# Designing a nanobody against a phage tail assembly protein

The target is a phage tail assembly protein from Phyllobacteriaceae.

Target sequence: MYRLDPNPTFWAKVTVRPLGGGANEDFRVKFRALPASEYNAYDLNNPEQTRDFLVDTLEDVEDIQTLDGKSLAYSDAIRDQLIDLSHVRLAMVNAYHATFREALSGN

Starting nanobody: QVQLVESGGGLVQAGGSLRLSCAASGSISGVYAMGWYRQAPGKQRELVAAIYRSKRINYADSVKGRFTLSRDNAKNTVYLQMNSLKPEDTAVYYCNVIRSESYWGQGTQVTVSS

The predicted pose of the binder on its target:
């Protein structure tokens, strides 16, 4: 039995490649899935609209720390800091899309 | 629960203006989108305008340039300024708020006479 939820939320792993090299770093983001009609209204080739897309879909974060190891909880300020970093912004968009690719049959 | 209070509908001549308002109260933390839909007799309910968390606004093509949506965050209220009204704008206008689920107002009638 399928429950119709037009805006379900889900957790995704965001993998970030450090700009200075080294091992990838991961954190988790809770997204709100958009219906196709709303998703299609964003032009994700446009950086400003990509920022708007993430502001509109990002509900929570986990596993983010300061450089001295202090855990950071979700806030609008932390969200905006993550989005402002181009490599992190792109990693979050990739994580959003990867969730739907993994749900699809590969064959 | 989210409670919605709509106002501002009525009868107006073509070319005229109306301003709709919708105040949201109750459990409003986490509101994703607020806006307006409309439904004319015998037609499907259609989006008119919605404002999202990013403050991005989506307008139906039929109202672009004539209608303006705005939001007062302190009052959790959205306003729809409707200018250059046409008889085809005649419909019941519904306030819509999306949080964990969609919430709808009771609707307010807008009638545009020729």
């Amino acid at each position: 039995m399928y429950r119709l939820d037009p805006n379900p939320t889900f957790w995704a792993k965001v993998t970030v490649r450090p700009l200075g090299g080294g091992a990838n770093e991961d954190f988790r983001v809770k997204f709100r899935a958009l219906p196709a009609s709303e998703y299609n209204a964003y032009d994700l080739n446009n950086p400003e609209q990509t920022r708007d897309f993430l502001v509109d879909t990002l509900e929570d974060v986990e596993d983010i720390q300061t450089l001295d190891g202090k855990s950071l909880a979700y806030s609008d300020a932390i969200r905006d800091q993550l989005i402002d970093l181009s490599h992190v912004r792109l990693a979050m968009v990739n994580a959003y899309h990867a969730t739907f690719r993994e749900a699809l049959s590969g064959n | 629960q989210v409670q919605l209070v709509e106002s501002g509908g009525g009868l107006v001549q073509a070319g005229g203006s109306l301003r709709l308002s919708c105040a949201a109260s109750g459990s409003i933390s986490g509101v994703y989108a607020m806006g307006w839909y409309r439904q004319a007799p015998g037609k499907q309910r259609e989006l008119v305008a919605a404002i999202y968390r990013s403050k991005r606004i989506n307008y139906a093509d039929s109202v672009k340039g004539r209608f303006t949506l705005s939001r007062d965050n302190a009052k959790n209220t959205v306003y729809l300024q409707m200018n250059s009204l046409k008889p085809e704008d005649t419909a019941v206008y519904y306030c819509n708020v999306i949080r964990s689920e969609s919430y709808w107002g009771q609707g307010t009638q807008v009638t545009v006479s020729s």

Nothing here has been measured: every structure and every effect on binding is a computed prediction.

## CDR2 and its partners in the other loops

Does Y52M/N58I undermine what the starting nanobody already does well against the target? No, it is predicted to build on it. With each chain numbered sequentially, binder Y52 rests against target E38, whereas M52 lies against target D56. Binder N58 has no stable contact, but I58 reaches target A41 and Y42, a nonpolar patch that suits isoleucine. Elsewhere, binder Y37 gains a hydrogen bond to target E38, and binder R53 loses its salt bridge to target E59. Either substitution could account for the gain. Both are carried forward in the template, the best design so far, on which each new design is built.

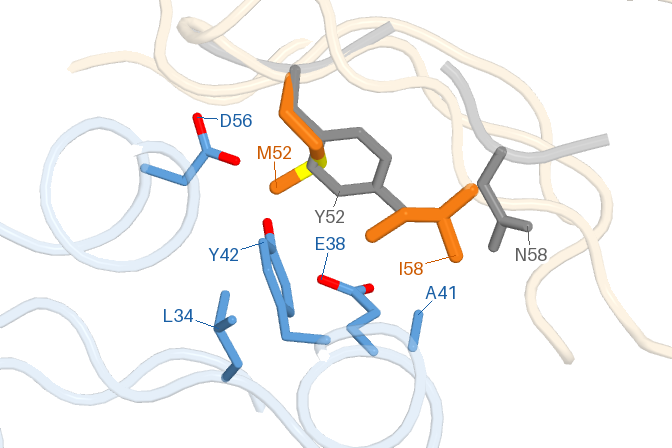
Y52M/N58I is shown with old side chains in gray, new ones in orange, and target L34, E38, A41, Y42 and D56 in blue. Here and below, any dashes link polar atoms that lie close in one sampled model; a bond that most other predictions lack is treated as absent in the text.

Is predicted binding increased, decreased or unchanged by M52L/S100D? Greatly decreased. In the template, binder M52 touches target D56, and the backbone of binder S100 hydrogen-bonds to target R32. The new design cannot be placed reliably on the target, so its contacts offer no explanation, and neither substitution can be singled out.

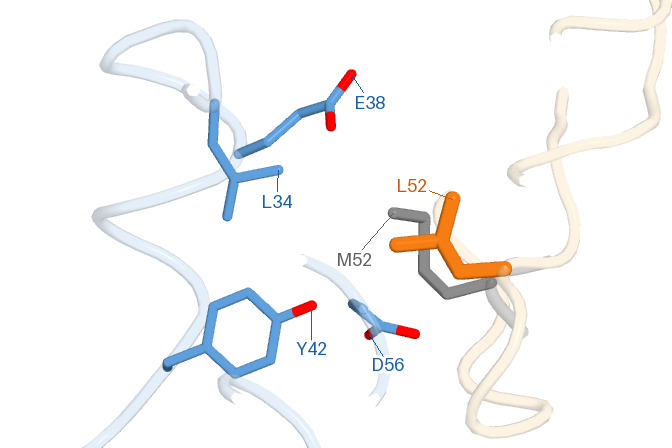
M52L is shown with target L34, E38, Y42 and D56.

Is M52F/S100T deleterious to modelled binding? Yes, severely. The same contacts with target D56 and R32 are at stake, and again no dependable complex emerges. A rigid ring may fit poorly where flexible methionine sits, or branched threonine may disturb the CDR3 backbone.

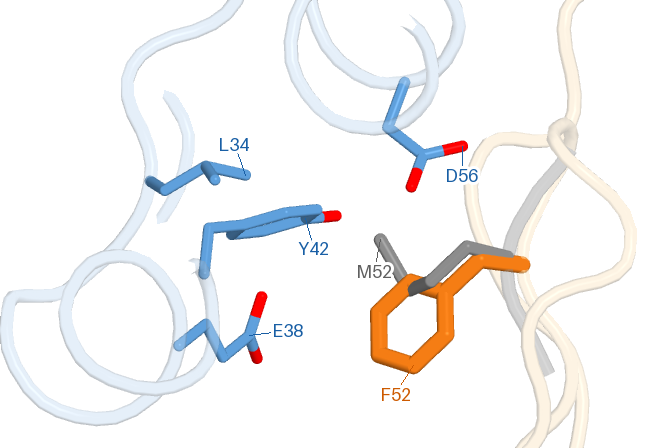
M52F appears beside target L34, E38, Y42 and D56.

Would R53K/I58L be expected to improve, impair or maintain binding? It likely maintains it, and the template stays as it is. Like arginine, binder K53 hydrogen-bonds to the backbone of target V55 and L58 and lies against V55. Binder L58 keeps the contacts with target A41 and Y42 and adds E38. Both substitutions appear to preserve the relevant chemistry: a long hydrogen-bond donor at 53 and a nonpolar side chain at 58.

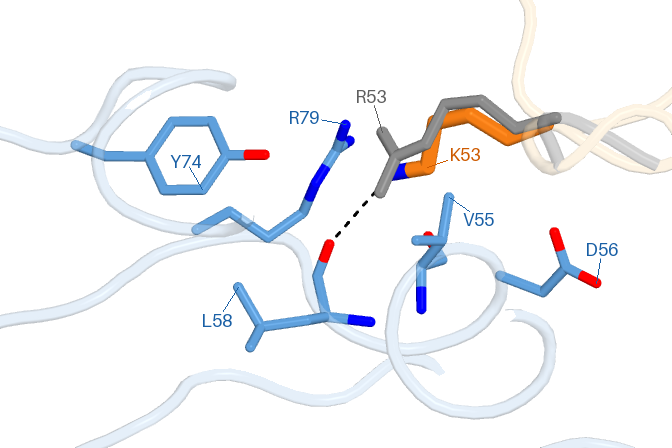
R53K is shown with target V55, D56, L58, Y74 and R79.

Does R53W undermine the template's predicted binding? Yes, it does. Binder W53 settles against target R32 and D56 and keeps its own backbone bond to D56, but the hydrogen bonds to the backbone of target V55 and L58 disappear. Binder Y32 and R99 lose contacts too. Tryptophan removes a positive charge from beside target R79, yet any relief seems too small to offset these losses.

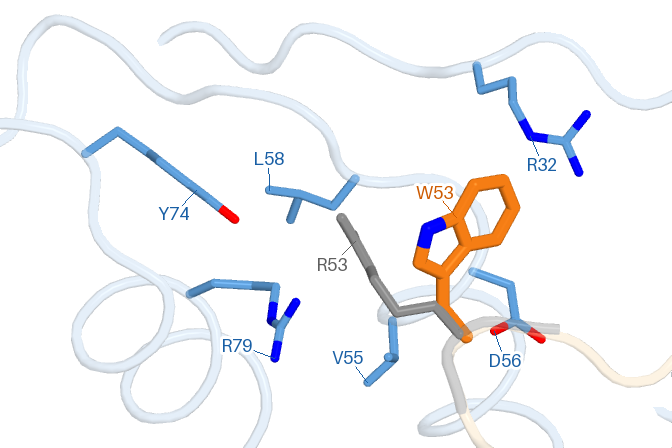
R53W appears among target R32, V55, D56, L58 and R79.

Does M52Q leave computed binding increased, decreased or unchanged? Decreased. Binder Q52 still touches target D56 and adds a hydrogen bond to E38, while binder I98 gains contact with target N7. The contacts therefore do not explain the decline. One possibility is that stripping water from a polar amide costs more than the new bond returns.

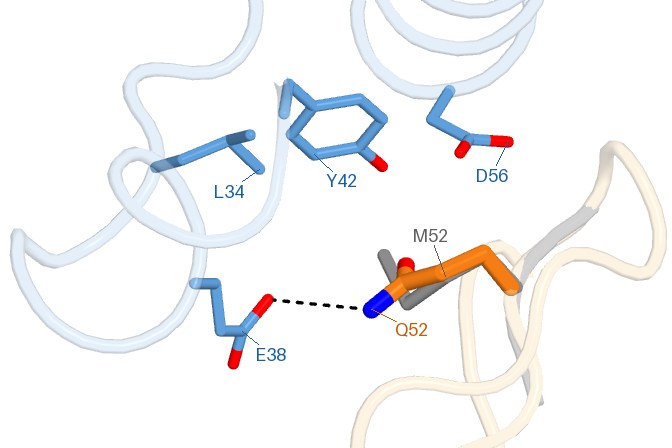
M52Q is shown with target L34, E38, Y42 and D56.

Is Y32D/S54K predicted to be deleterious to binding? Yes, strongly. In the template, binder Y32 touches target R32 and hydrogen-bonds to E59, while binder S54 nestles against target D52 and V55 and hydrogen-bonds to D56. The design has no trustworthy placement. Aspartate may be repelled by target E59, and lysine may be too long for the space that serine fills.

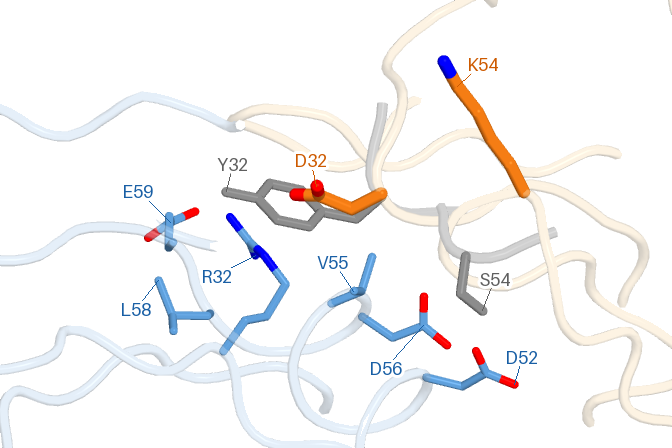
Y32D/S54K is laid onto the template's pose beside target R32, D52, V55, D56 and E59.

Should we expect S54K/S100D to improve, impair or maintain binding? It likely impairs it badly. The two binder serines hydrogen-bond to target D56 and R32, respectively, and with both replaced the nanobody's position becomes uncertain. Lysine might look attractive beside acidic target D52 and D56, but opposite charges help only if the side chain fits. S100D could also be responsible.

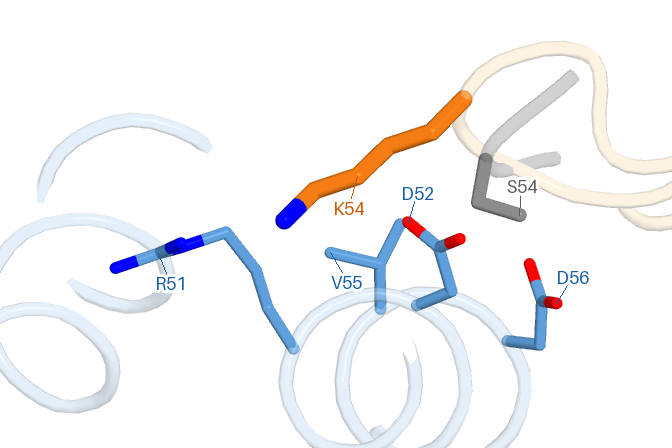
S54K is overlaid on the template's pose with target R51, D52, V55 and D56.

Does R56G undermine what the template does well? Yes, predicted binding falls sharply. Binder R56 lies along target Y42, hydrogen-bonds to Q49 and forms a salt bridge with D52. Glycine has no side chain to do any of this, and no reliable complex is found. This lone substitution suggests that the arginine is an anchor, although glycine may also loosen the loop.

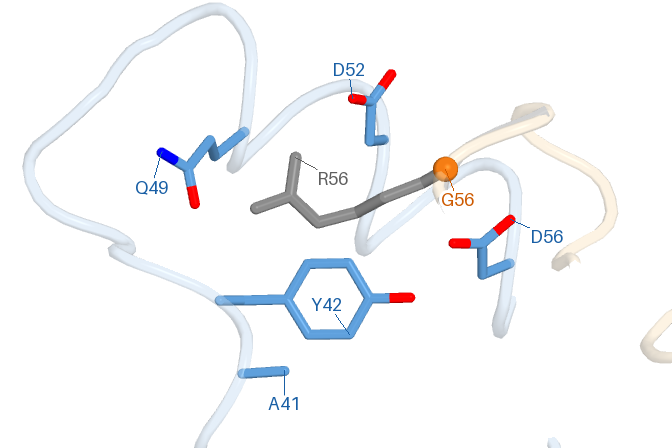
R56G is shown with target A41, Y42, Q49, D52 and D56.

With M52R, is modelled binding increased, decreased or unchanged? Decreased. Binder M52 rests on target D56, but the arginine design is placed too uncertainly to assign contacts. Taken with M52Q, this suggests that the position prefers methionine's nonpolar chain to a polar or charged one, despite its acidic surroundings.

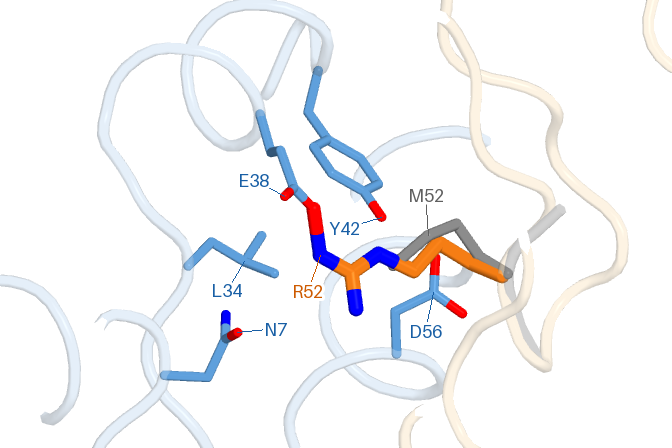
M52R appears with target N7, L34, E38, Y42 and D56.

## CDR3 beside target N7 and R32

Is I98H/S100Y deleterious to predicted binding? Yes, it is. Binder H98 keeps isoleucine's contact with target R32 and adds a hydrogen bond to N7. Binder Y100 touches target E59, giving up serine's backbone bond to target R32, and binder R99 loses its bond there too. Binder R53 gains a salt bridge with target D76 but releases the backbone of target V55 and L58. The new contacts apparently fail to make up for the lost ones.

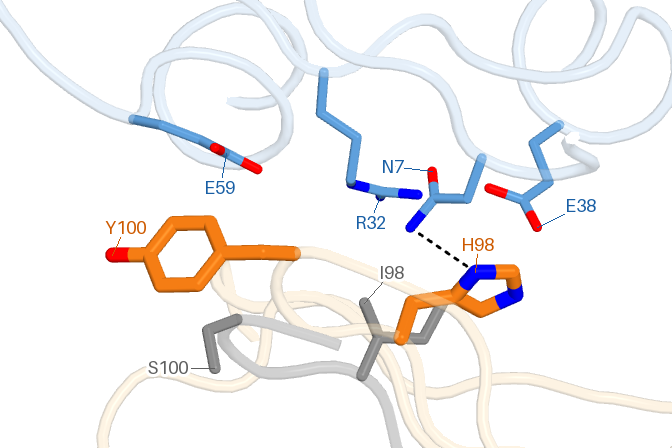
I98H/S100Y is shown with target N7, R32, E38 and E59.

## CDR1 and CDR2 along the acidic surface

Is Y32W/R53M expected to improve, impair or maintain binding? It likely impairs it. Binder Y32 touches target R32 and E59, whereas W32 finds no lasting partner. Binder M53 retains only its backbone bond to target D56. Methionine is long, but its side chain cannot donate the hydrogen bonds that arginine offers to target V55 and L58. Either loss could matter.

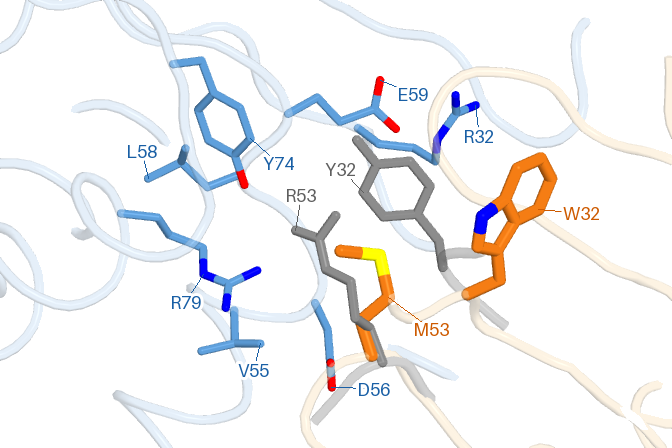
Y32W/R53M appears with target R32, V55, D56, L58 and E59.

Does Y32I/R53L undermine the template's modelled hold on the target? Yes, it weakens it. Binder I32 loses tyrosine's contacts with target R32 and E59, and binder L53 keeps just the backbone bond to target D56. Aliphatic side chains seem a poor match for this stretch of charged groups and exposed backbone.

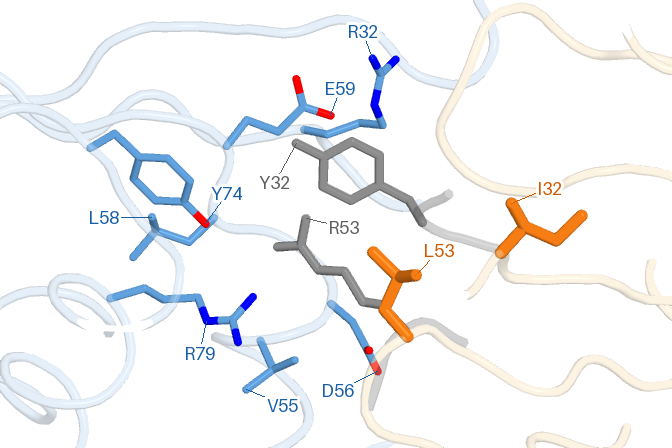
Y32I/R53L is shown with target R32, V55, D56, L58 and E59.

Is predicted binding increased, decreased or unchanged by Y32T/R53F? Greatly decreased. The design has no dependable arrangement from which to read contacts. Threonine may be too short to reach target E59, and the phenylalanine ring cannot replace arginine's hydrogen bonds, but why this pair fares worse than the previous two is unclear.

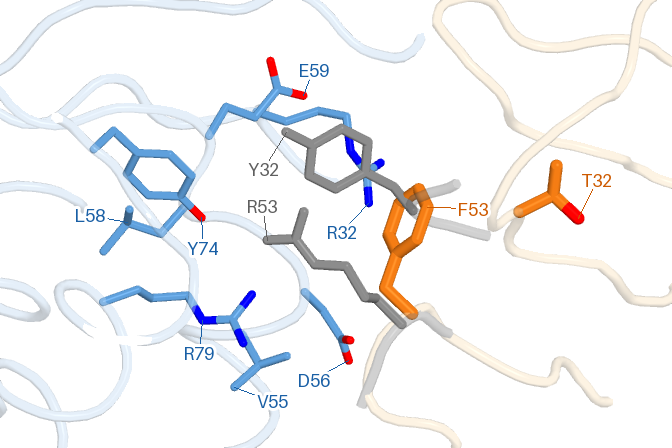
Y32T/R53F appears beside target R32, V55, D56, L58 and E59.

Is Y32F/I58R deleterious to binding? No, it is predicted to be about neutral, and the template is retained. Lacking a hydroxyl, binder F32 gives up the bond to target E59 and lies against target N7, R32, L34 and D56. Binder R58 trades target A41 and Y42 for a salt bridge with E38, which loses its hydrogen bond from binder Y37. Each substitution may be tolerated, or a gain from one may mask a loss from the other.

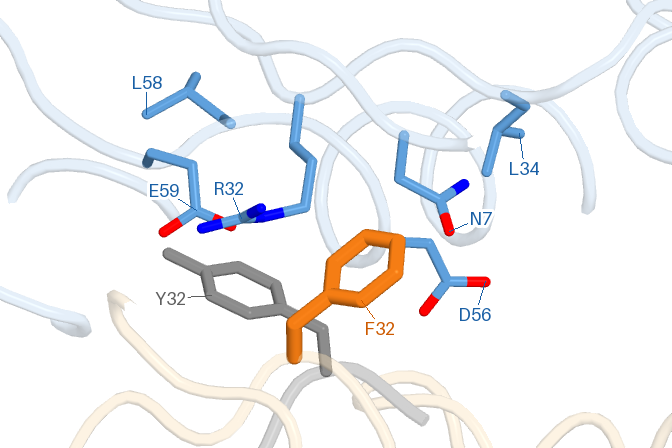
Y32F is shown with target N7, R32, L34, D56 and E59.

Would you expect M52K/S54K to improve, impair or maintain binding? It likely impairs it severely. Binder M52 and S54 both contact target D56, and with two lysines there the nanobody cannot be placed with any certainty. Every design containing S54K has fared much worse than the template. That is consistent with a cramped site, although S54K is never tested alone.

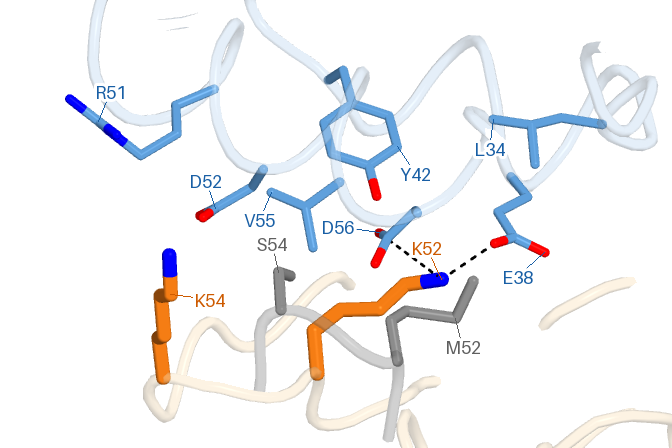
M52K/S54K appears with target E38, Y42, D52, V55 and D56.

## The three loops around target E38, D52 and E59

Does A33K/I98L undermine what the template already does well? No, it builds on it, with a large predicted gain. Binder A33 has no consistent contact, but K33 is long enough to form a salt bridge with target E38. Binder L98 keeps isoleucine's contact with target R32 and also reaches N7. The new charge pair is a plausible contributor, but no design separates the two substitutions. Both join the template.

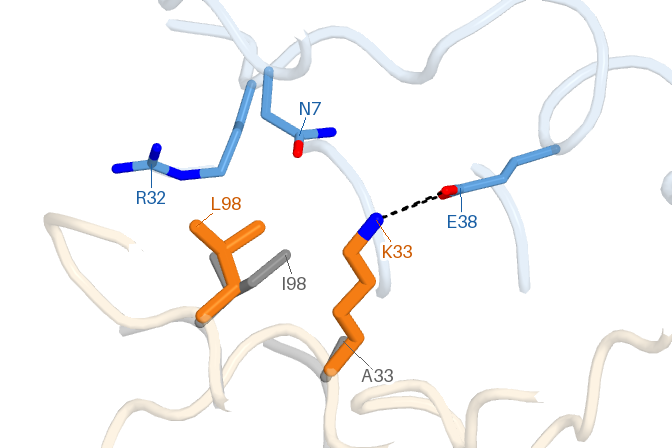
A33K/I98L is shown with target N7, R32 and E38.

Does R56L/L98W leave computed binding increased, decreased or unchanged? Greatly decreased. Binder L56 still touches target Y42 but loses Q49 and the salt bridge with D52. Binder W98 touches target P6 in place of N7 and R32. Binder R53 gains a salt bridge with target E59, which does not rescue the design. The result agrees with R56G, though the bulky tryptophan may share the blame.

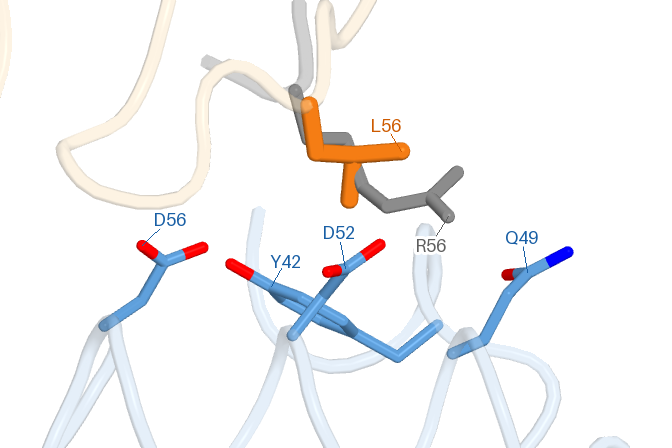
R56L appears with target Y42, Q49, D52 and D56.

Is Y32K deleterious to binding? No, it is predicted to be advantageous, and it enters the template. Binder Y32 touches target R32 and hydrogen-bonds to E59, while K32 leaves R32 and forms a salt bridge with E59. This charge pair seems to outweigh two possible costs: binder K33 now sits near the like charge of target R32, and binder L47 loses contact with target E38.

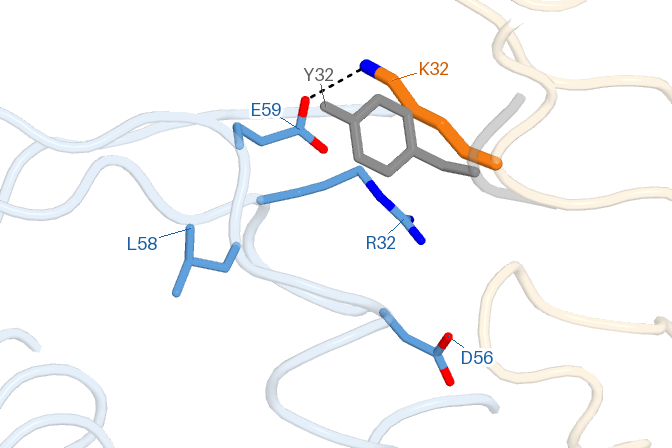
Y32K is shown with target R32, D56, L58 and E59.

## The whole interface

The best design overall is Y32K/A33K/Y52M/N58I/I98L. It is predicted to bind far better than the starting nanobody, and its interface is modelled with confidence.

Final nanobody: QVQLVESGGGLVQAGGSLRLSCAASGSISGVKKMGWYRQAPGKQRELVAAIMRSKRIIYADSVKGRFTLSRDNAKNTVYLQMNSLKPEDTAVYYCNVLRSESYWGQGTQVTVSS

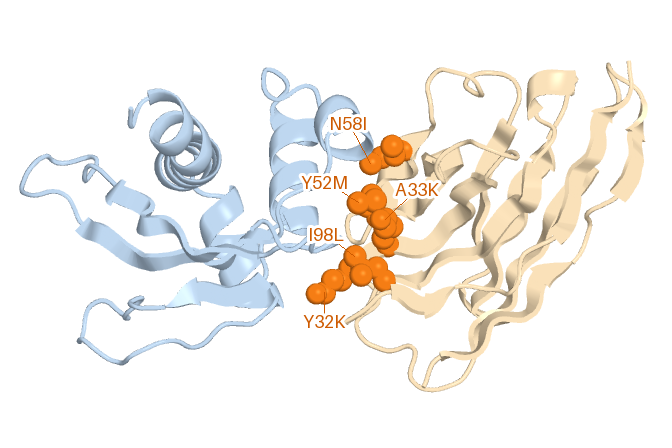
The final complex is shown with the target in pale blue, the binder in pale orange, and side chains that differ from the start as orange spheres.

The predictions favor long, positive side chains that each reach a particular acidic partner: binder K32 with target E59, binder K33 with target E38, and binder R56 with target D52. Single substitutions support K32 and R56, while K33 shares its credit with binder L98.

In CDR2, they favor arginine or lysine at binder position 53, to hydrogen-bond to the backbone of target V55 and L58, and a small serine at 54, to bond to target D56. Moderately sized nonpolar residues complete the interface: binder M52 against target D56, binder L98 against target N7 and R32, and isoleucine or leucine at binder position 58 against target A41 and Y42. Arginine is also tolerated at 58, at least alongside Y32F.

The predictions argue against removing binder R56, putting glutamine or arginine at 52, or putting tryptophan at 53. Paired substitutions cast less certain doubt on other nonpolar residues at 53, lysine at 54, aromatic rings at 98 and replacements for S100. On this acidic surface, added positive charge appears to help only where the side chain has room and can reach a partner.